# Substitutions in an antibody against meiosis regulator and mRNA stability factor 1

The target was the HTH OST-type domain of meiosis regulator and mRNA stability factor 1 from Bos taurus.

Target sequence: SLYLFAKNVRSLLHTYHYQQLFLHEFSMAYSKYVGETLQPKTYGFSSVEELLGAIPQVVWIKGHGHKRIVVLKND

Starting antibody Fv, numbered sequentially along each chain: VH: QVQLVQSGAEVKKPGASVKVSCKAFGYTFTSSEMHWVRQAPGQGLEWVGWIYPGDGDTNYAQKFQGRVTMTRDTSISTAYMELSRLRSDDTAVYYCARDSVDRDIIFALDYWGQGTMVTVSS VL: DIQMTQSPSSVSASVGDRVTIACRASQSVLNFLNWYQQRPGKAPQLLIYAASSLQSGVPSRFSGSGSGTDFTLTINSLQPEDFATYYCQQNLIDPNTFGGGTKLEIK

The predicted pose of the binder on its target:
């Protein structure tokens, strides 16, 4: 389940020119891309932030507050 | 109007400490990182570190780790940088600069203070 | 740490000339690359952010290009006020690092 999430996140971020996206827009972007609402609780996490923190081999979060972005880690 | 106003020039002896202030006007102080960058006479720009006034989190360049402390007072929208155990090669202009609050994803220092000259001489 | 290398360290040019300044990162910084102008005795001013986006109020004769490791600042049709020192800066990974600067002098 988390493996599939990580795979989908990698695919989603490759659709972005710089492979990054605001954290506050992430849930909507992911849900639209996959076709179903992202629910972190399904993966055992209380927030999108915690869920993304569980796949550090794929993404990392840069910045603070409203300026936080999800960045694809290396290709 | 966004403005960063720094404290005045300081002359210090080796081994002393200096604390430079940077008062922010015209934007929400707690909404972006405040960076500190120094420039020795005739030299380039050197990053010292940042503080995030929203929660007080900091990150410092390795060469300053253990000698620099960045703090803030949100009630007066002021950031501080204190550098201890001063040496002659710490002589520089110290700038505060904010990370942009623009919603269009920029991580760039869009407004700078006027600079504070710190001179360390025996 | 990401090393930022600027070239040339100085350039001499005339009003009306086109000047290019290079900045190279020791590893990819994606588009997290900014350019600053510093006039003598003044604080730096942001010119370009995200490699190629012009900051508000910056004349269109300035442009930035590149991504990854190789970046260029171009000034078309130099004006007297453009004689200054220019710095690139990466802000992808702390510590943020600046290039060594390029001093643009009047010929």
């Amino acid at each position: 389940s988390l493996y599939l999430f990580a795979k989908n996140v990698r695919s989603l971020l490759h659709t972005y020119h710089y492979q990054q996206l605001f954290l506050h827009e992430f849930s909507m972007a992911y849900s639209k891309y996959v076709g179903e609402t992202l629910q972190p609780k399904t993966y055992g996490f209380s927030s999108v932030e915690e869920l993304l923190g569980a796949i550090p081999q794929v993404v990392w979060i840069k910045g603070h507050g409203h300026k936080r972005i999800v960045v694809l880690k290396n290709d | 109007q966004v403005q960063l106003v720094q404290s005045g020039a300081e002359v210090k002896k080796p081994g002393a400490s200096v604390k430079v202030s940077c008062k922010a006007f015209g934007y929400t102080f707690t909404s972006s990182e405040m960076h500190w960058v120094r420039q020795a006479p005739g030299q380039g720009l050197e990053w010292v570190g940042w503080i995030y006034p929203g929660d007080g989190d900091t990150n410092y360049a390795q060469k300053f780790q253990g000698r620099v402390t960045m703090t803030r007072d949100t009630s007066i929208s002021t950031a501080y940088m204190e550098l201890s155990r001063l040496r002659s090669d710490d002589t520089a202009v110290y700038y505060c600069a904010r990370d942009s609050v623009d919603r269009d994803i920029i991580f760039a220092l869009d407004y700078w203070g006027q600079g504070t000259m710190v001179t360390v001489s025996s | 740490d990401i090393q930022m290398t600027q070239s040339p360290s100085s350039v001499s040019a005339s009003v009306g000339d086109r000047v290019t300044i290079a900045c190279r990162a020791s590893q990819s910084v994606l588009n997290f690359l900014n350019w600053y102008q510093q006039r003598p005795g003044k604080a730096p001013q942001l010119l370009i952010y995200a490699a190629s986006s012009l900051q508000s109020g910056v004349p269109s004769r300035f442009s930035g290009s590149g991504s990854g490791t190789d970046f260029t600042l171009t000034i078309n049709s130099l004006q007297p006020e453009d004689f200054a020192t220019y710095y690139c800066q990466q802000n992808l990974i702390d510590p943020n690092t600046f290039g060594g600067g390029t001093k643009l002098e009047i010929k």

All structures and effects on binding described here came from computational prediction, and none was measured in a laboratory.

## The heavy loops and light CDR-L1

The first mutant, R to W at heavy position 103 in CDR-H3, was predicted to be tolerated, faring about as well as the starting design. The arginine had only grazed target F22, whereas the tryptophan lay against target H66, and light I93 gained a contact with target W60. These contacts brought no clear benefit, so the starting design remained the baseline.

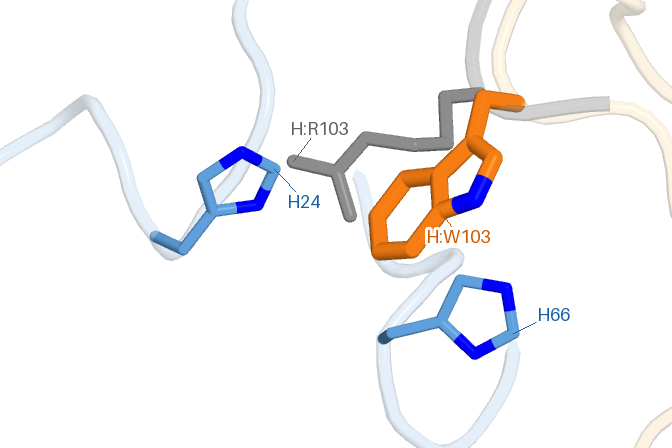
R to W at heavy position 103 near target H24 and H66, with the old side chain gray, the new one orange and target residues blue. Here and below, any dashes link polar atoms that lie close in one sampled model; the text follows the consensus of the predictions, so the two can differ.

Combining E to Y at heavy position 33 in CDR-H1 with I to T at heavy position 105 in CDR-H3 was predicted to be damaging. Heavy E33 had hydrogen-bonded to target H64, and heavy I105 had covered the hydrophobic strand residues F22 and I69 of the target. The mutant could not be placed reliably on the target, and this pairing alone could not show which substitution was responsible.

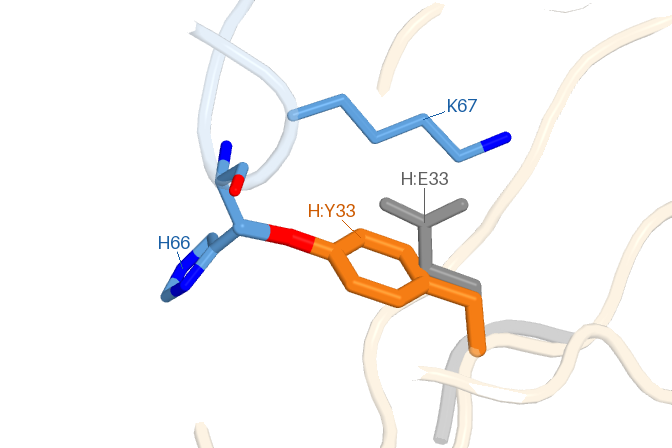
E to Y at heavy position 33 with target H66 and K67, the old binder superimposed on the new pose.

D to E at heavy position 99 in CDR-H3 was also predicted to be damaging. The aspartate had formed a salt bridge with K67 in a target loop. Glutamate kept the charge and added a methylene group, yet no dependable pose emerged, which suggested that a negative charge here was not sufficient.

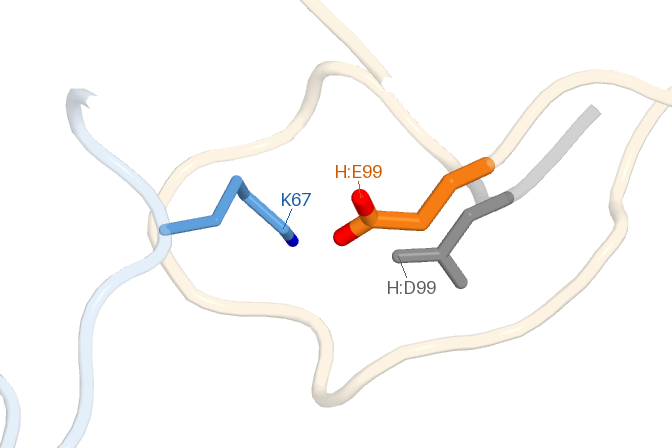
D to E at heavy position 99 beside target K67.

In CDR-L1, F to Y at light position 32 was predicted to be damaging. The phenylalanine had rested against Q20, K62 and I69 on the target's strands. The added hydroxyl may have been hard to accommodate there, although the mutant's placement was too uncertain to show this.

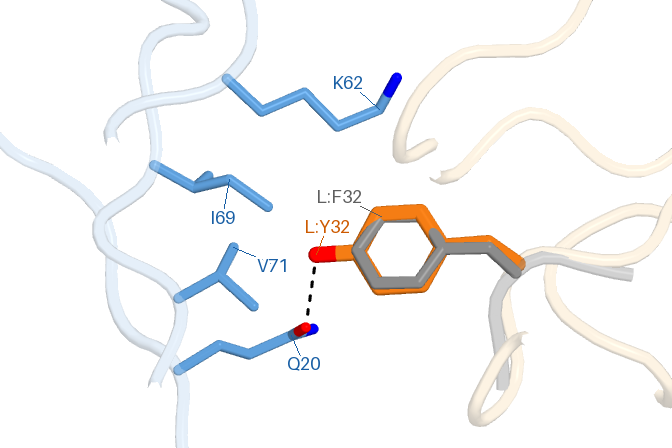
F to Y at light position 32 among target Q20, K62, I69 and V71.

For D to Y at heavy position 104 in CDR-H3, the predicted effect was damaging. The aspartate had made no consistent contact with the target, and the mutant had no trustworthy pose, so contacts did not explain the result. An effect on the loop's shape was one possibility.

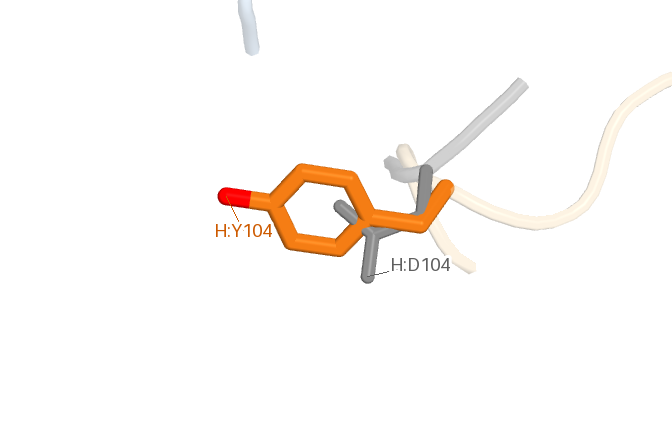
D to Y at heavy position 104, with the old binder superimposed on the new pose and no target residue close enough to draw.

On its own, E to Y at heavy position 33 was predicted to be tolerated, leaving the baseline unchanged. Where glutamate had engaged target H64, tyrosine lay against target G63 and H64 and hydrogen-bonded to their backbone. The pose shifted: heavy D55 and D57 reached target H64 while heavy W50 left it, heavy I106 lost its bond to target K67, and light N31 parted from target Y18. The earlier damage therefore probably arose from threonine at heavy position 105, alone or in combination.

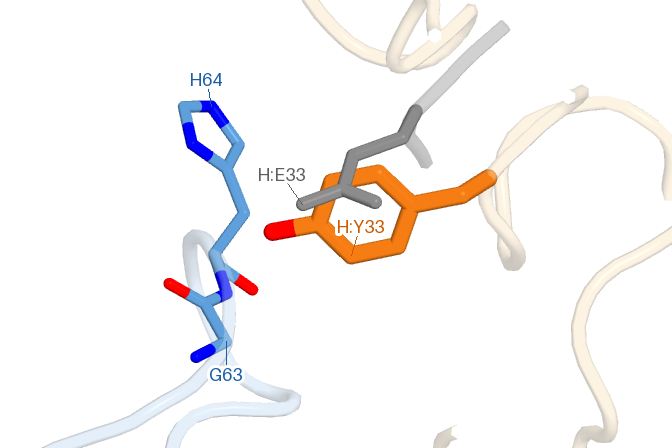
E to Y at heavy position 33 beside target G63 and H64.

## CDR-H3 and the light loops

Together, R to S at heavy position 103 and N to M at light position 91 in CDR-L3 were predicted to be slightly advantageous. Serine brushed target F22 as arginine had, and methionine kept the backbone hydrogen bond to target K62. The new contact lay elsewhere, between heavy I105 and target L21, perhaps reflecting closer seating of CDR-H3. Neither substitution could be credited separately, and both entered the baseline.

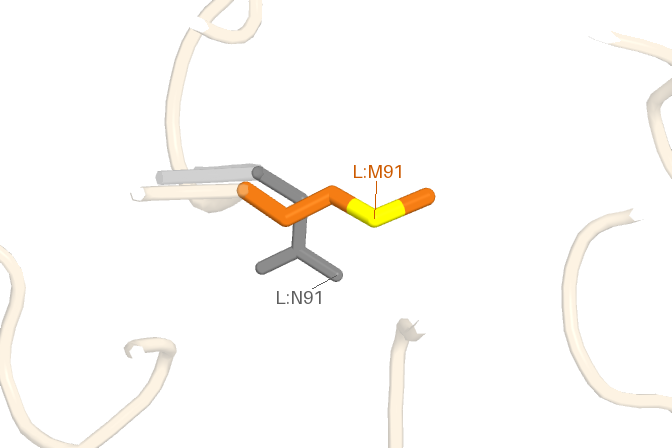
N to M at light position 91, with no target residue close enough to draw.

The pairing of S to D at heavy position 100 with N to Y at light position 31 was predicted to be severely damaging. Heavy S100 had made a backbone hydrogen bond to target K67, and light N31 had leaned on target Y18. No reliable complex was obtained. Either extra charge in an already acidic CDR-H3 or extra bulk in CDR-L1 could have been the cause.

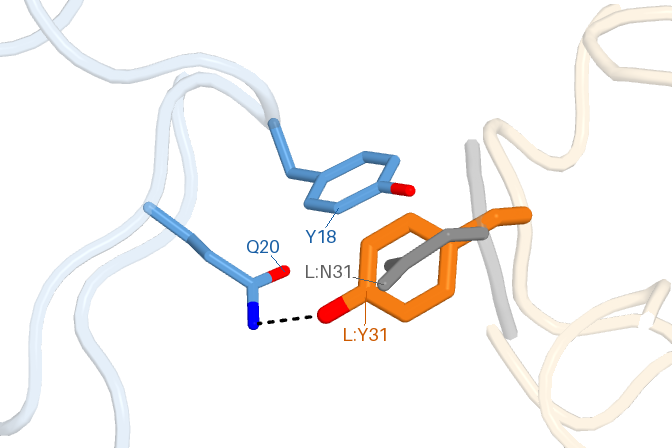
N to Y at light position 31 near target Y18 and Q20.

D to W at heavy position 99 was likewise predicted to be severely damaging. It replaced the salt-bridge partner of target K67 with a large, uncharged ring system. The resulting pose was uncertain, but crowding against the target loop was a plausible explanation.

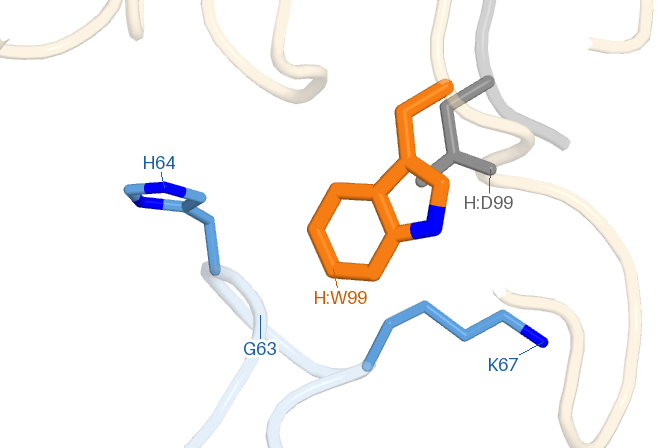
D to W at heavy position 99 with target G63, H64 and K67.

A mutant carrying I to W at heavy position 106 and L to M at light position 30 was predicted to be tolerated. The tryptophan met target Q20 but lacked the isoleucine's backbone hydrogen bond to target K67. The methionine settled against target V71, which leucine had only skimmed. Light I93 reached target W60, while heavy I105 lost target Q20, L21 and F22. Gains and losses apparently balanced, and neither substitution was kept.

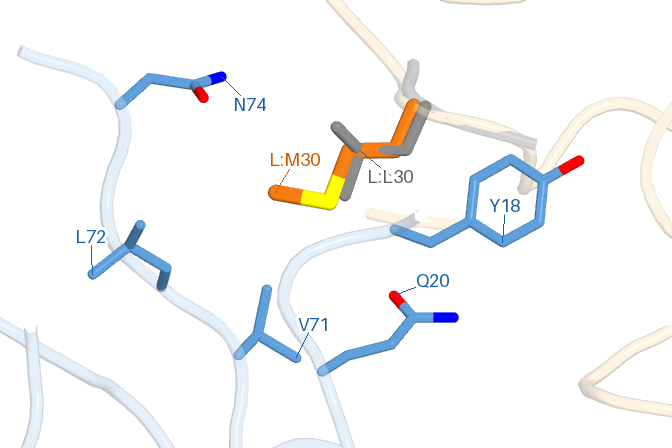
L to M at light position 30 near target Y18, Q20, V71 and N74.

D to Q at heavy position 99 was predicted to be tolerated and was not adopted. The salt bridge disappeared, as did the contacts of heavy S100, I106 and F107 with target K67, but heavy D102 and D104 formed backbone hydrogen bonds to that lysine. The salt bridge thus seemed replaceable when the loop found another hold. Because glutamine and glutamate are similar in size, length alone could not explain the earlier glutamate result.

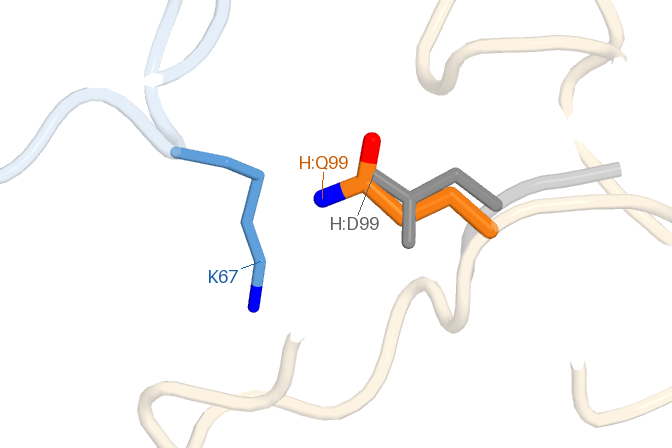
D to Q at heavy position 99 beside target K67.

With F to I at heavy position 107, the predicted effect was severely damaging. The phenyl ring had spanned target K62, G63, K67 and I69, where strands and loop meet, and the mutant found no convincing pose. Isoleucine is also hydrophobic, so the ring's reach and flat shape were probably what mattered.

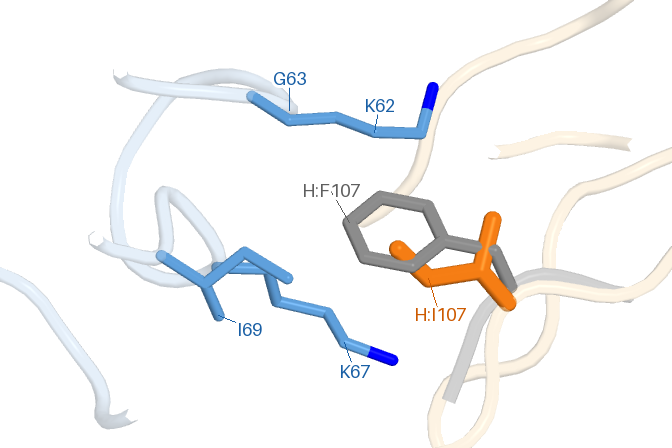
F to I at heavy position 107 among target K62, G63, K67 and I69.

## Around target H64, Q20 and the rim

Y to N at heavy position 52 in CDR-H2, made with M to R at light position 91, was predicted to be damaging. The tyrosine had lain against target H64, and the methionine had made a backbone hydrogen bond to target K62. Losing the ring or placing a positive charge near that lysine might each have hurt, but the placement was unreliable and the effects could not be separated.

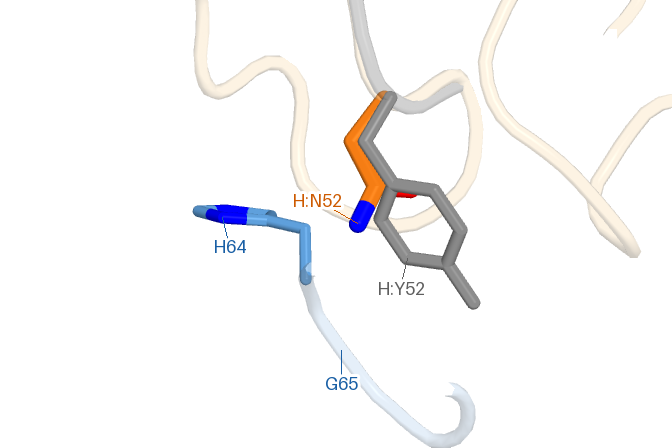
Y to N at heavy position 52 with target H64 and G65, the old binder superimposed on the new pose.

F to H at light position 32 was predicted to be strongly advantageous and joined the baseline. The phenylalanine's packing against target Q20, K62 and I69 gave way to a hydrogen bond from histidine to target Q20. Light I93 also gained target W60, while heavy F107 lost target G63. A compact polar ring apparently suited the glutamine's amide, whereas the longer tyrosine tried earlier may have carried its polar group too far out.

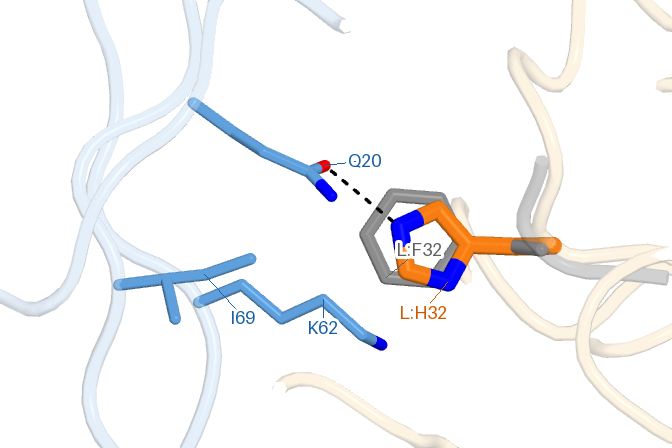
F to H at light position 32 among target Q20, K62 and I69.

Joining W to T at heavy position 50 in CDR-H2 with L to F at light position 30 was predicted to be damaging. Threonine lost the tryptophan's contact with target H64, although heavy D57 gained a hydrogen bond to that histidine. Phenylalanine pressed against target Y18, which leucine had hardly reached. The missing aromatic surface beside target H64 was a plausible cause, but neither substitution was tested alone.

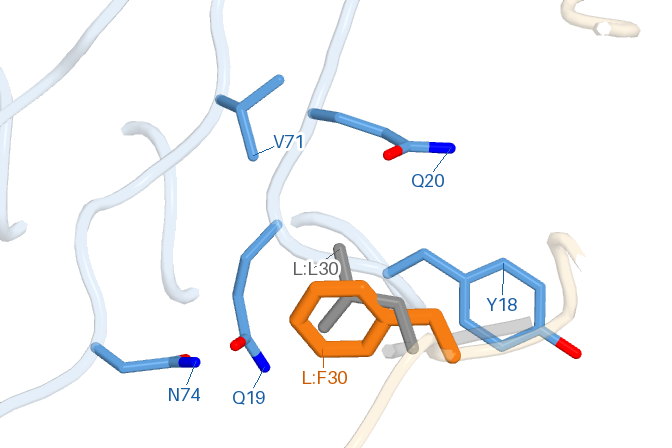
L to F at light position 30 near target Y18, Q20, V71 and N74.

In CDR-H3, V to A at heavy position 101 plus S to V at heavy position 103 was predicted to be tolerated. Heavy position 101 had no lasting target contact in either form, and heavy position 103 still only grazed target F22. Heavy F107 regained target G63 as heavy I105 lost target L21. The baseline stayed as it was.

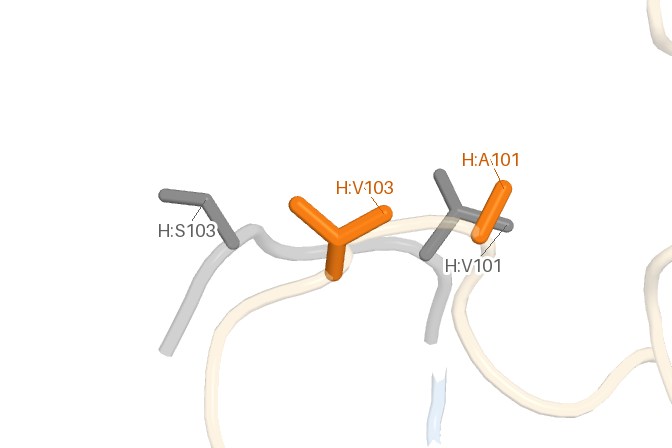
V to A at heavy position 101 and S to V at heavy position 103, with no target residue close enough to draw.

S to Y at light position 28 in CDR-L1 was predicted to be tolerated. A glancing contact with target N74 became a fuller one, and heavy F107 again touched target G63. Extra packing on this outlying loop residue seemed to add little, and the tyrosine was not retained.

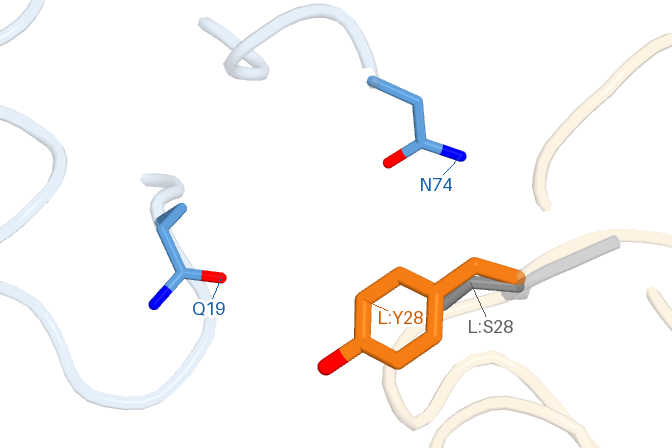
S to Y at light position 28 near target Q19 and N74.

W to Y at heavy position 50 was predicted to be advantageous and was carried into the baseline. Tyrosine preserved the aromatic contact with target H64, and heavy D57 gained a hydrogen bond to the same residue. That bond had also appeared in the threonine mutant, so a smaller side chain may have let heavy D57 approach, with only tyrosine also maintaining the packing.

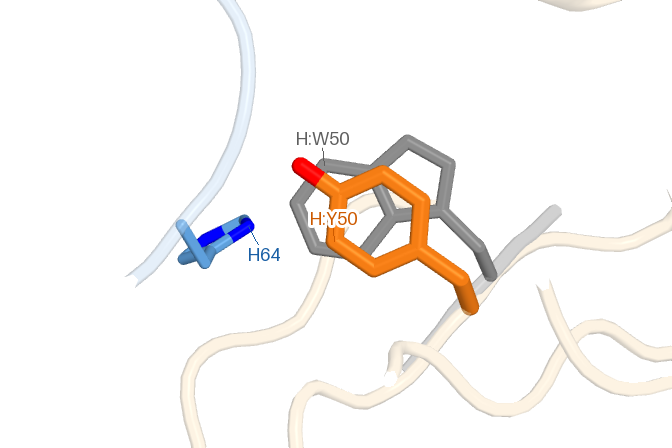
W to Y at heavy position 50 beside target H64.

S to F at heavy position 103 was predicted to be tolerated. The serine's faint contact with target F22 was exchanged for a ring resting on target H66. As with tryptophan at this position, no clear gain followed, and serine was kept.

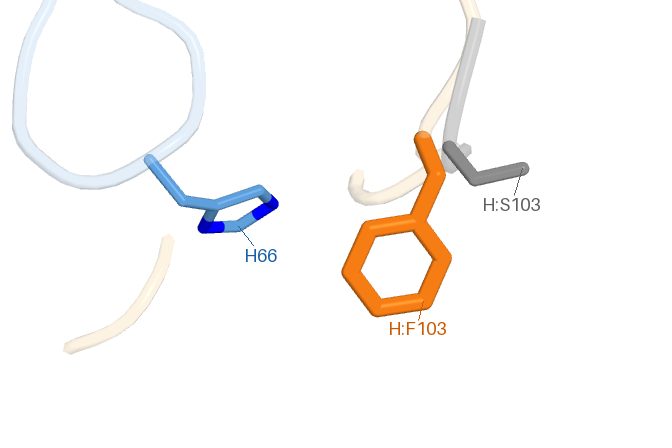
S to F at heavy position 103 beside target H66.

## The interface as a whole

The best design carried W to Y at heavy position 50, R to S at heavy position 103, F to H at light position 32 and N to M at light position 91. It was predicted to be far better than the start, with moderate confidence in its modelled interface.

Final sequence: VH: QVQLVQSGAEVKKPGASVKVSCKAFGYTFTSSEMHWVRQAPGQGLEWVGYIYPGDGDTNYAQKFQGRVTMTRDTSISTAYMELSRLRSDDTAVYYCARDSVDSDIIFALDYWGQGTMVTVSS VL: DIQMTQSPSSVSASVGDRVTIACRASQSVLNHLNWYQQRPGKAPQLLIYAASSLQSGVPSRFSGSGSGTDFTLTINSLQPEDFATYYCQQMLIDPNTFGGGTKLEIK

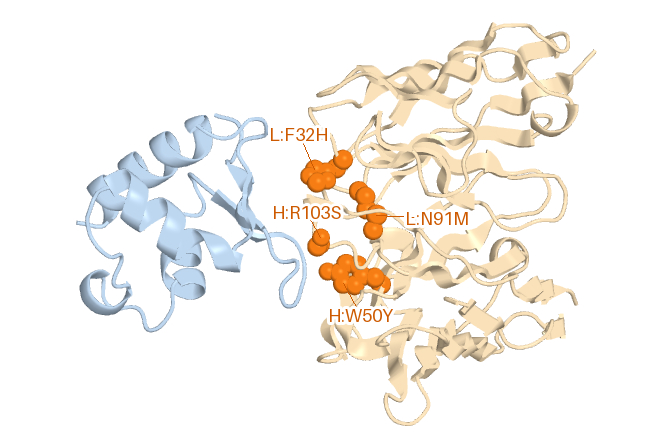
The whole final complex, with the target pale blue, the binder pale orange and side chains that differ from the start as orange spheres.

Along the target's strands, the predictions favored hydrophobic packing beside a well-placed polar group. They preferred an aromatic ring at heavy position 107 against target K62, K67 and I69, and probably a hydrophobic side chain at heavy position 105 over target L21, F22 and I69. At light position 32 they strongly favored histidine, hydrogen-bonded to target Q20. Light M91 and L92 held target K62 through backbone hydrogen bonds, while the nonpolar light L92 and I93 covered target W60.

Around target H64, the favored arrangement combined tyrosines at heavy positions 50 and 52 with hydrogen bonds from heavy E33 and D57. Target K67 was held by a salt bridge from heavy D99 and backbone hydrogen bonds from heavy S100 and I106, although glutamine was tolerated at heavy position 99.

The predictions argued against glutamate or tryptophan at heavy position 99, tyrosine at heavy position 104 or light position 32, and isoleucine at heavy position 107. Less certainly, because the evidence came from paired substitutions, they disfavored removing the rings around target H64 or combining aspartate at heavy position 100 with tyrosine at light position 31. Larger rings at heavy position 103 or light position 28 added contact without a predicted benefit.